Scientist: The target is the protein component of bacterial ribonuclease P: MALPKANRLKSRKDFQAVFREGIRRNGSYLTLRALKPLYSRKPSLDTATQTTQPIESVHISSIRIGISISTKVSKRAVVRNRIKRQITSALYSLLPRLAPGWRLVFIVKPTAAESKCVSPQFLQELEQLLAQAEVFDGNS

The starting design is an 87-residue minibinder: HMEEKIKETEEQSKKVLINLSNEGGYFKLYNLLKTVAKSEEQADELFWMFFQLVEENEEELEKDEEFAIKVAKKFIKLVRKFLKENQ

Predicted complex (target, then binder):
């Protein structure tokens, strides 16, 4: 299952921002680079004029996720595409639990191409890395 | 003056490549690249090249400081070549 278009990190500027400013968390098969949401403005509710409307909560974009797989993982495109599909399928199942506004890059390590690395192991490591980076939404 | 900035860029590249989790180091490197490039677009391209070097070599960089120094020197060669070709 591919990630929805709204949840894909595609622009070079976004990849560069995550790499430049994000945090890094390391796993056995993947490295996560994660950039916290740029925050929506704080409510100005302590001014003289008060409203009950949550005016400033609106501009948090969807979480965006990129997956990077170099030819050092495998020279065979079939293998790299299979790994990407396994990771995106696991990410798809996790999406409802992830907080909006994050920008994530998962960098695939050569160990992910070893025959013992299969879909349940990607899901387990994705959950671990996302928890370590505090990406999970507290409402999940 | 330019050579001083390229030397600073090499030293910062080494720091980042020796400790890939250096959370200020990538931003400092990007800012140094802006001082050697003629435009923000060129600085972005150079930083992209650095990212590709990290992505391609992440596991070995984690294990080998001497290799990290070699990759930093390779990056500086790429920086010099790019700047000459884009004068």
């Amino acid at each position: 299952m591919a990630l929805p278009k709204a949840n894909r990190l595609k622009s070079r500027k976004d990849f560069q921002a995550v790499f430049r400013e994000g945090i890094r968390r390391n796993g056995s098969y993947l490295t996560l680079r994660a950039l916290k949401p740029l925050y929506s403005r704080k409510p100005s509710l302590d001014t003289a004029t008060q409203t009950t409307q949550p005016i400033e909560s609106v501009h948090i974009s969807s979480i965006r996720i990129g997956i990077s797989i170099s030819t050092k993982v495998s020279k065979r495109a079939v293998v790299r595409n299979r790994i990407k599909r396994q990771i995106t399928s696991a990410l798809y199942s996790l999406l409802p639990r992830l907080a909006p506004g994050w920008r994530l890059v998962f960098i695939v390590k050569p160990t992910a191409a070893e025959s013992k690395c299969v879909s349940p192991q990607f899901l387990q490591e994705l959950e671990q890395l996302l928890a370590q980076a505090e990406v999970f939404d507290g409402n999940s | 003056h330019m050579e001083e900035k390229i030397k600073e860029t090499e030293e910062q590249s080494k720091k980042v490549l020796i400790n890939l989790s250096n959370e200020g180091g990538y931003f400092k490197l990007y800012n140094l690249l802006k001082t050697v490039a003629k435009s923000e677009e060129q600085a972005d391209e150079l930083f992209w090249m650095f990212f590709q070097l990290v992505e391609e070599n992440e596991e070995e960089l984690e294990k080998d400081e001497e290799f990290a120094i070699k990759v930093a020197k390779k990056f500086i060669k790429l920086v010099r070549k790019f700047l000459k070709e884009n004068q």

What does the site look like?

Colleague: Every structure and binding effect here is a computer prediction, with nothing measured. The target offers a hydrophobic patch, F15, F19 and I107, bordered by basic residues including R12, R20, R24, R33, K72 and K109. The binder meets it with aromatic and acidic side chains on helix 3, helped by helix 2 and the preceding loop. Each step is compared with the parent sequence, the best design so far.

Scientist: How would binding shift if the binder took on E62R?

Colleague: It would likely weaken sharply. On helix 3, E62 forms salt bridges with target R24 and K109 and hydrogen-bonds to N26. The variant has no reliable docked position, plausibly because arginine repels those basic partners.

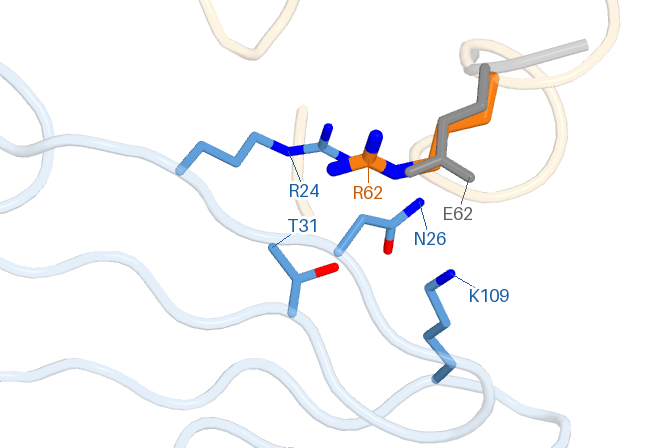
E62R is overlaid on the parent's pose, with the old side chain gray, the new one orange and target R24, N26 and K109 blue. Here and below, any dashes link polar atoms that lie close in one sampled model; a bond that most other predictions lack is treated as absent in the text.

Scientist: Is L20P a gain or a loss?

Colleague: A large predicted loss. The binder's loop residue L20 rests against target R24. With proline the placement becomes uncertain; its ring may distort the loop.

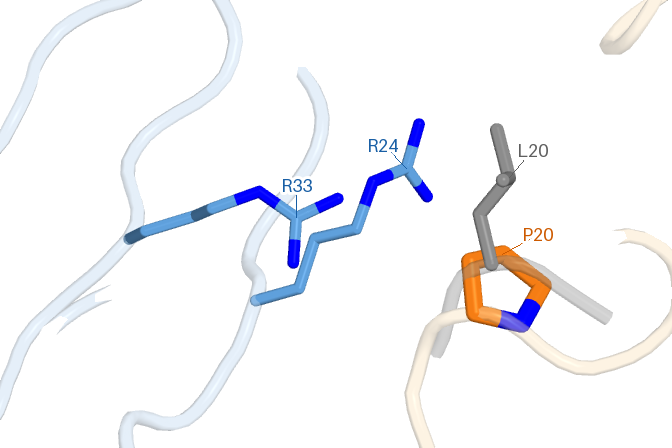
L20P is overlaid on the parent's pose beside target R24 and R33.

Scientist: What happens if we go with W48Y?

Colleague: Predicted binding gets much weaker. W48, on helix 3, lies across target R12, F15 and Q16. No convincing complex emerges with tyrosine, so this particular parent may depend on the larger ring.

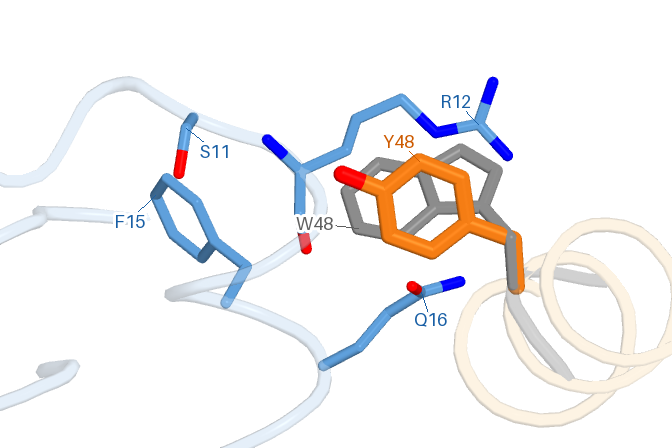
W48Y is overlaid on the parent's pose near target R12, F15 and Q16.

Scientist: L20V/F47Y would impair recognition of the target. True?

Colleague: True, modelled recognition suffers badly. Valine shortens the side chain touching target R24, while tyrosine adds a hydroxyl where helix 3 meets target Q16, F19 and R20. The docking is unreliable, and neither substitution can be blamed alone.

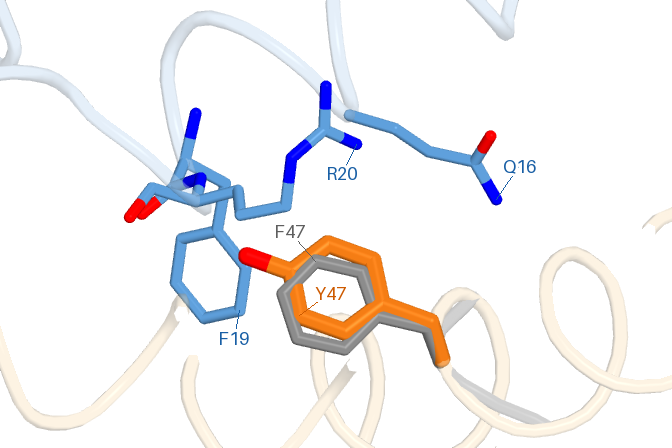
F47Y is overlaid on the parent's pose by target Q16, F19 and R20.

Scientist: Does E58R reduce binding?

Colleague: Yes, it is predicted to. On helix 3, E58 pairs with target R24 and hydrogen-bonds to T31. The variant's contacts are uncertain, but reversing the charge presumably turns attraction into repulsion.

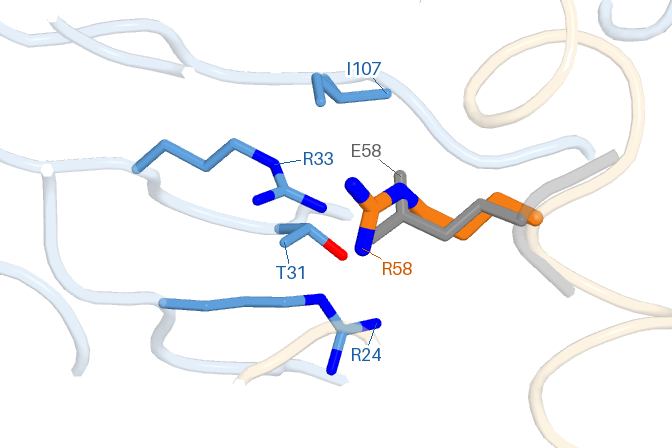
E58R is overlaid on the parent's pose among target R24, T31 and R33.

Scientist: How would binding shift with L20I/E56D?

Colleague: It would likely weaken greatly. Isoleucine moves the branch point of the side chain facing target R24. E56, on helix 3, bonds to target K72 through its backbone, which aspartate could also do. With no dependable pose, these mild substitutions leave the loss unexplained.

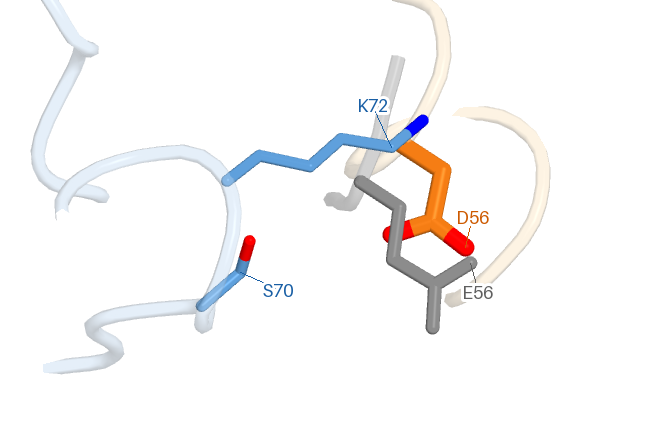
E56D is shown with target S70 and K72.

Scientist: Is S21Q/F50Y a gain or a loss?

Colleague: A heavy loss, by prediction. The loop's S21 hydrogen-bonds to target R24, and F50 on helix 3 touches target F19. The variant cannot be placed confidently; the longer glutamine, the added hydroxyl or both may fit poorly.

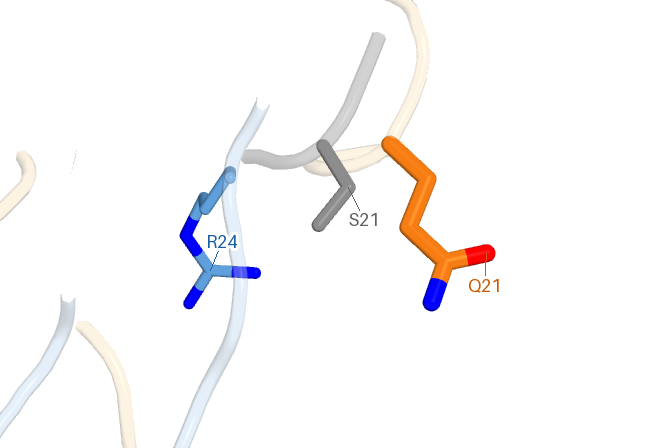
S21Q is shown with target R24.

Scientist: What happens if we go with F27K?

Colleague: Predicted binding improves greatly. On helix 2, F27 leans on target R20. Lysine keeps that contact and also reaches target E21, forming a salt bridge that probably explains the gain. Even a basic surface can offer an acidic partner. This becomes the parent sequence.

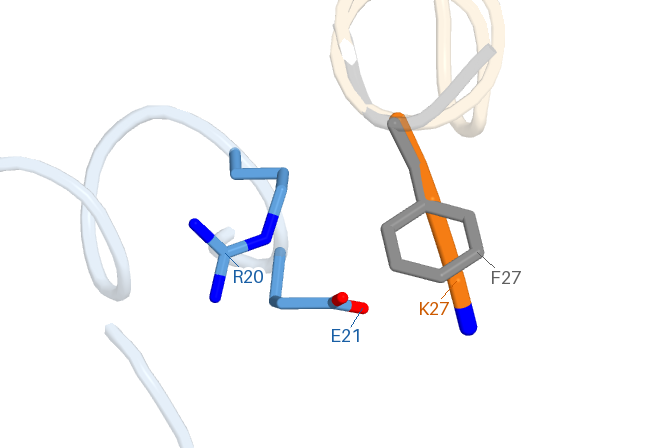
F27K is shown with target R20 and E21.

Scientist: F51V would impair recognition. True?

Colleague: Not true; computed recognition improves, and the substitution is kept. Both side chains touch target F19 from helix 3. Binder F47 and F50 lose contact with F19, however, and binder E58 loses its hydrogen bond to target T31. Valine may relieve crowding, but the contacts alone don't explain the gain.

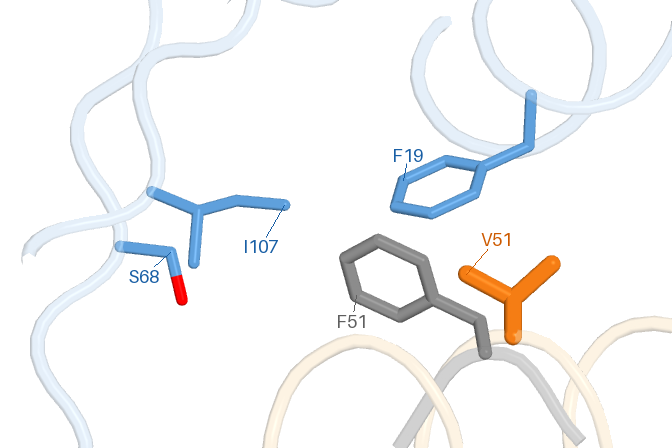
F51V is shown with target F19, S68 and I107.

Scientist: Does E60D reduce binding?

Colleague: No, predicted binding holds. E60 on helix 3 only grazes target K72, whereas aspartate forms a salt bridge with it. Competition from water may make that pair worth little. The parent sequence stays.

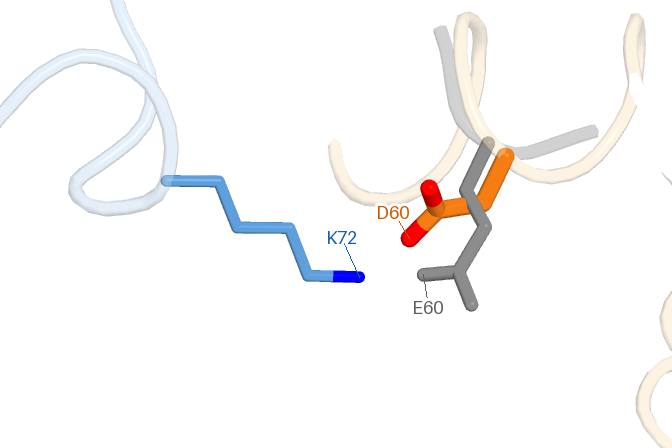
E60D is shown with target K72.

Scientist: How would binding shift with W48E/V51K?

Colleague: It would likely fall steeply. W48 covers target R12, F15 and Q16, and V51 touches target F19. No trustworthy pose remains, perhaps because burying charges against aromatic rings is costly, though the two effects can't be separated.

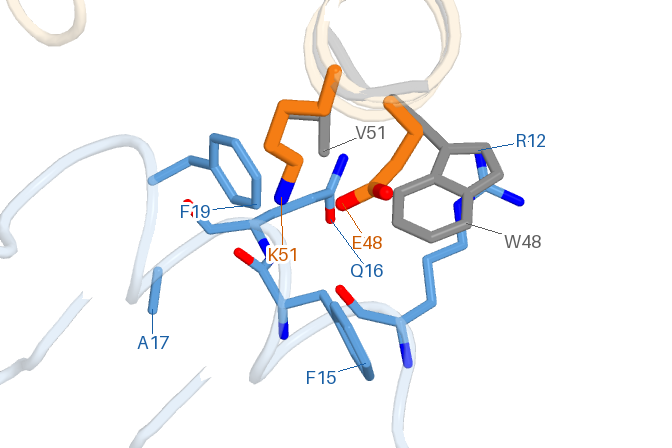
W48E/V51K is overlaid on the parent's pose against target R12, F15, Q16 and F19.

Scientist: Is E62D a gain or a loss?

Colleague: Seemingly neither; the prediction is a wash, so E62 stays. Aspartate gives up the hydrogen bond to target N26 but keeps the salt bridge with R24. Alongside E62R, this suggests that charge matters more than reach here.

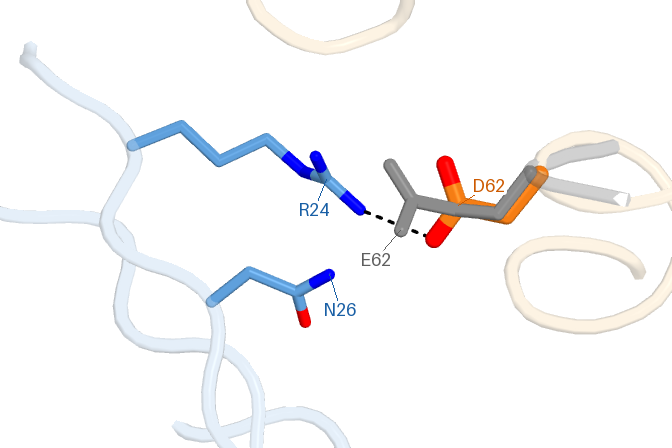
E62D is shown with target R24 and N26.

Scientist: What happens if we go with E41K/E55M?

Colleague: Modelled binding improves, and both helix 3 substitutions join the parent sequence. Position 41 has no lasting target contact either way. E55 hydrogen-bonds to target S68, whereas methionine settles against target F15, F19 and I107. The backbone of binder L20 also gains a hydrogen bond to target R33. Covering the hydrophobic patch is a plausible cause, but this step doesn't isolate it.

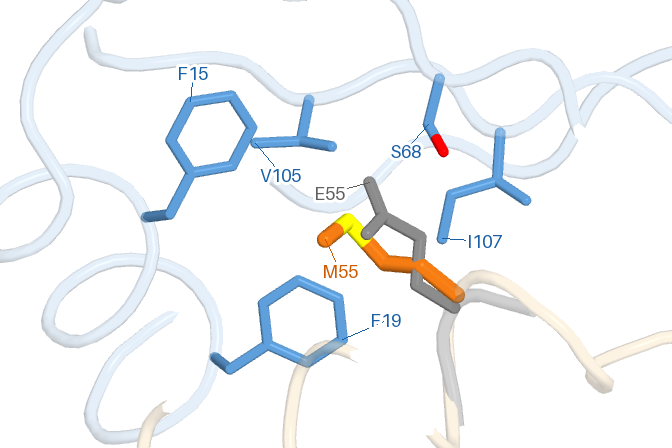
E55M is shown with target F15, F19, S68 and I107.

Scientist: E58D would impair recognition. True?

Colleague: Not true; it is expected to stay steady. In this parent, E58 pairs with target R24 and R33, hydrogen-bonds to T31 and touches I107. Aspartate loses only the R33 bridge, so a shorter acid apparently suffices. The parent keeps E58.

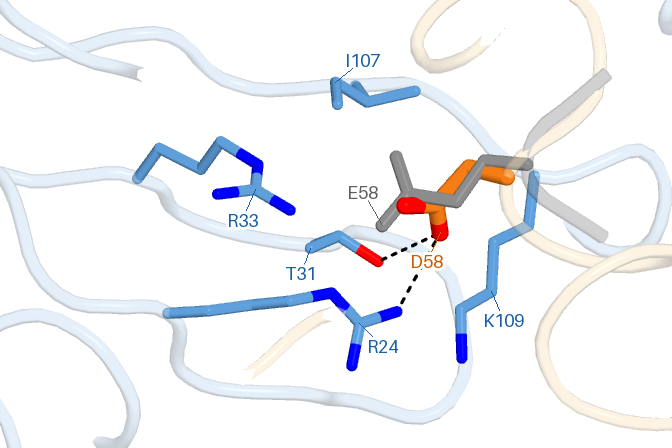
E58D is shown with target R24, T31, R33 and I107.

Scientist: Does Q52K/E59A reduce binding?

Colleague: No, computed binding holds. On helix 3, position 52 makes no persistent target contact before or after, and alanine touches target P110 as E59 does. Binder E62 gains a salt bridge with target K109, without evident net benefit. Neither substitution is carried forward.

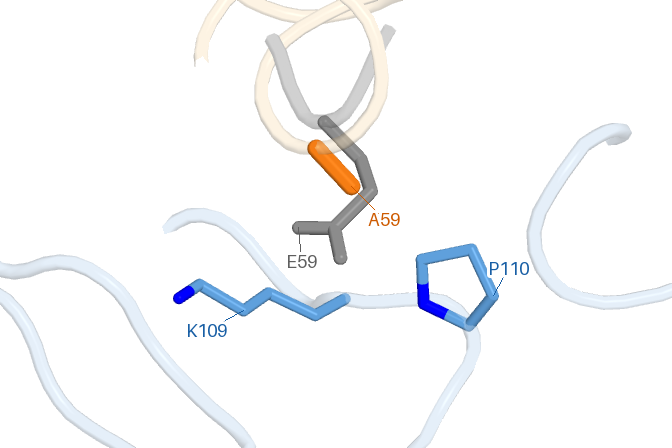
E59A is shown with target K109 and P110.

Scientist: How would binding shift if the current parent took on W48Y?

Colleague: It would probably not shift, and W48 stays. Tyrosine keeps the contacts with target R12, F15 and Q16. The same substitution is very costly in the starting design, so the changes adopted since may help the interface tolerate a smaller ring.

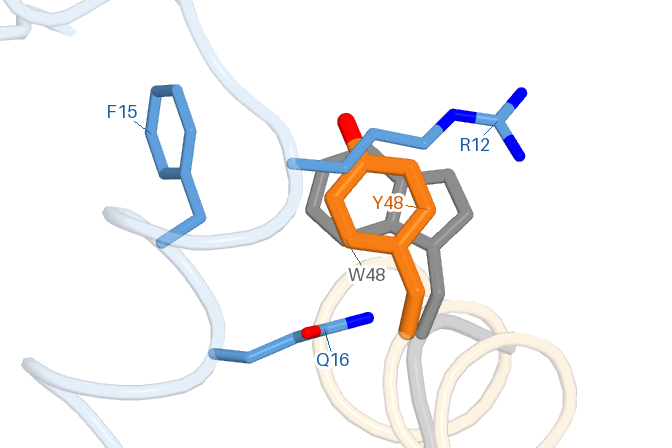
W48Y is shown with target R12, F15 and Q16.

Scientist: Is L20E/E56A a gain or a loss?

Colleague: A large predicted loss. Glutamate forms a salt bridge with target R33, but L20's packing against R24 and its backbone bond to R33 disappear, as does binder S21's bond to R24. Position 56 only brushes the target either way. Disruption of the loop seems the likelier cause, although E56A may contribute.

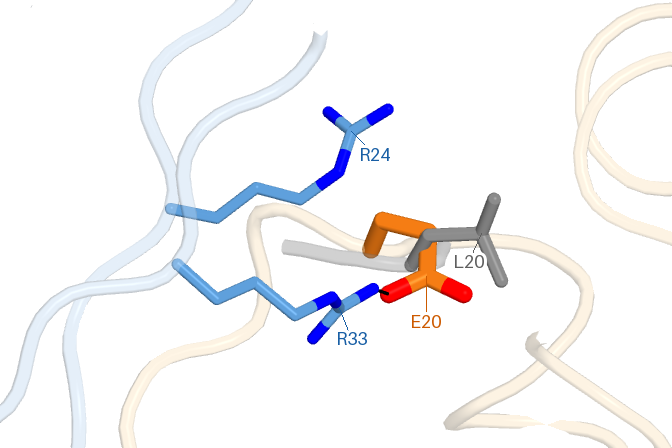
L20E is shown with target R24 and R33.

Scientist: Which design ranks best overall?

Colleague: The one carrying F27K/E41K/F51V/E55M, which has a confidently modelled interface and is predicted to bind far better than the start: HMEEKIKETEEQSKKVLINLSNEGGYKKLYNLLKTVAKSEKQADELFWMFVQLVMENEEELEKDEEFAIKVAKKFIKLVRKFLKENQ

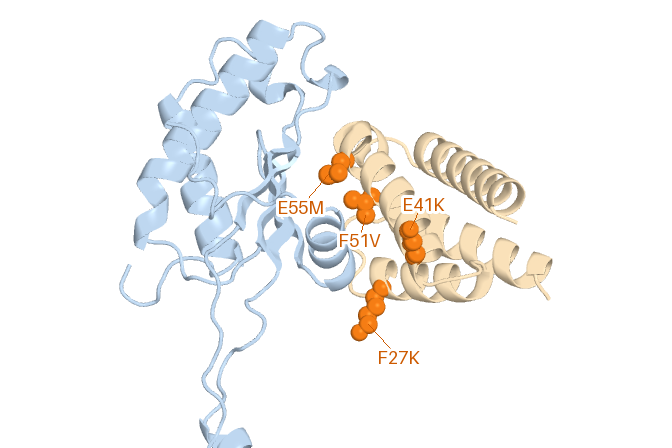
The final complex shows the target in pale blue, the binder in pale orange and the side chains that differ from the start as orange spheres.

Scientist: What does this target want from a binder?

Colleague: The predictions favor a nonpolar centre with matched charges around it. Binder V51, V54 and M55 cover target F19, with methionine also reaching F15 and I107. Position 48 suits an aromatic ring, tryptophan being the safer choice across backgrounds. Binder Y26, Y30 and F47 lie against target R20, and lysine at 27 pairs with target E21. Binder positions 58 and 62 favor acids of either length facing target R24, which the loop's L20 and S21 also engage.

They disfavor arginine at 58 or 62, charges placed together at 48 and 51, and the S21Q/F50Y pair. Every variant replacing binder L20 also fares much worse, although only proline is tried alone, so leucine is the prudent choice there.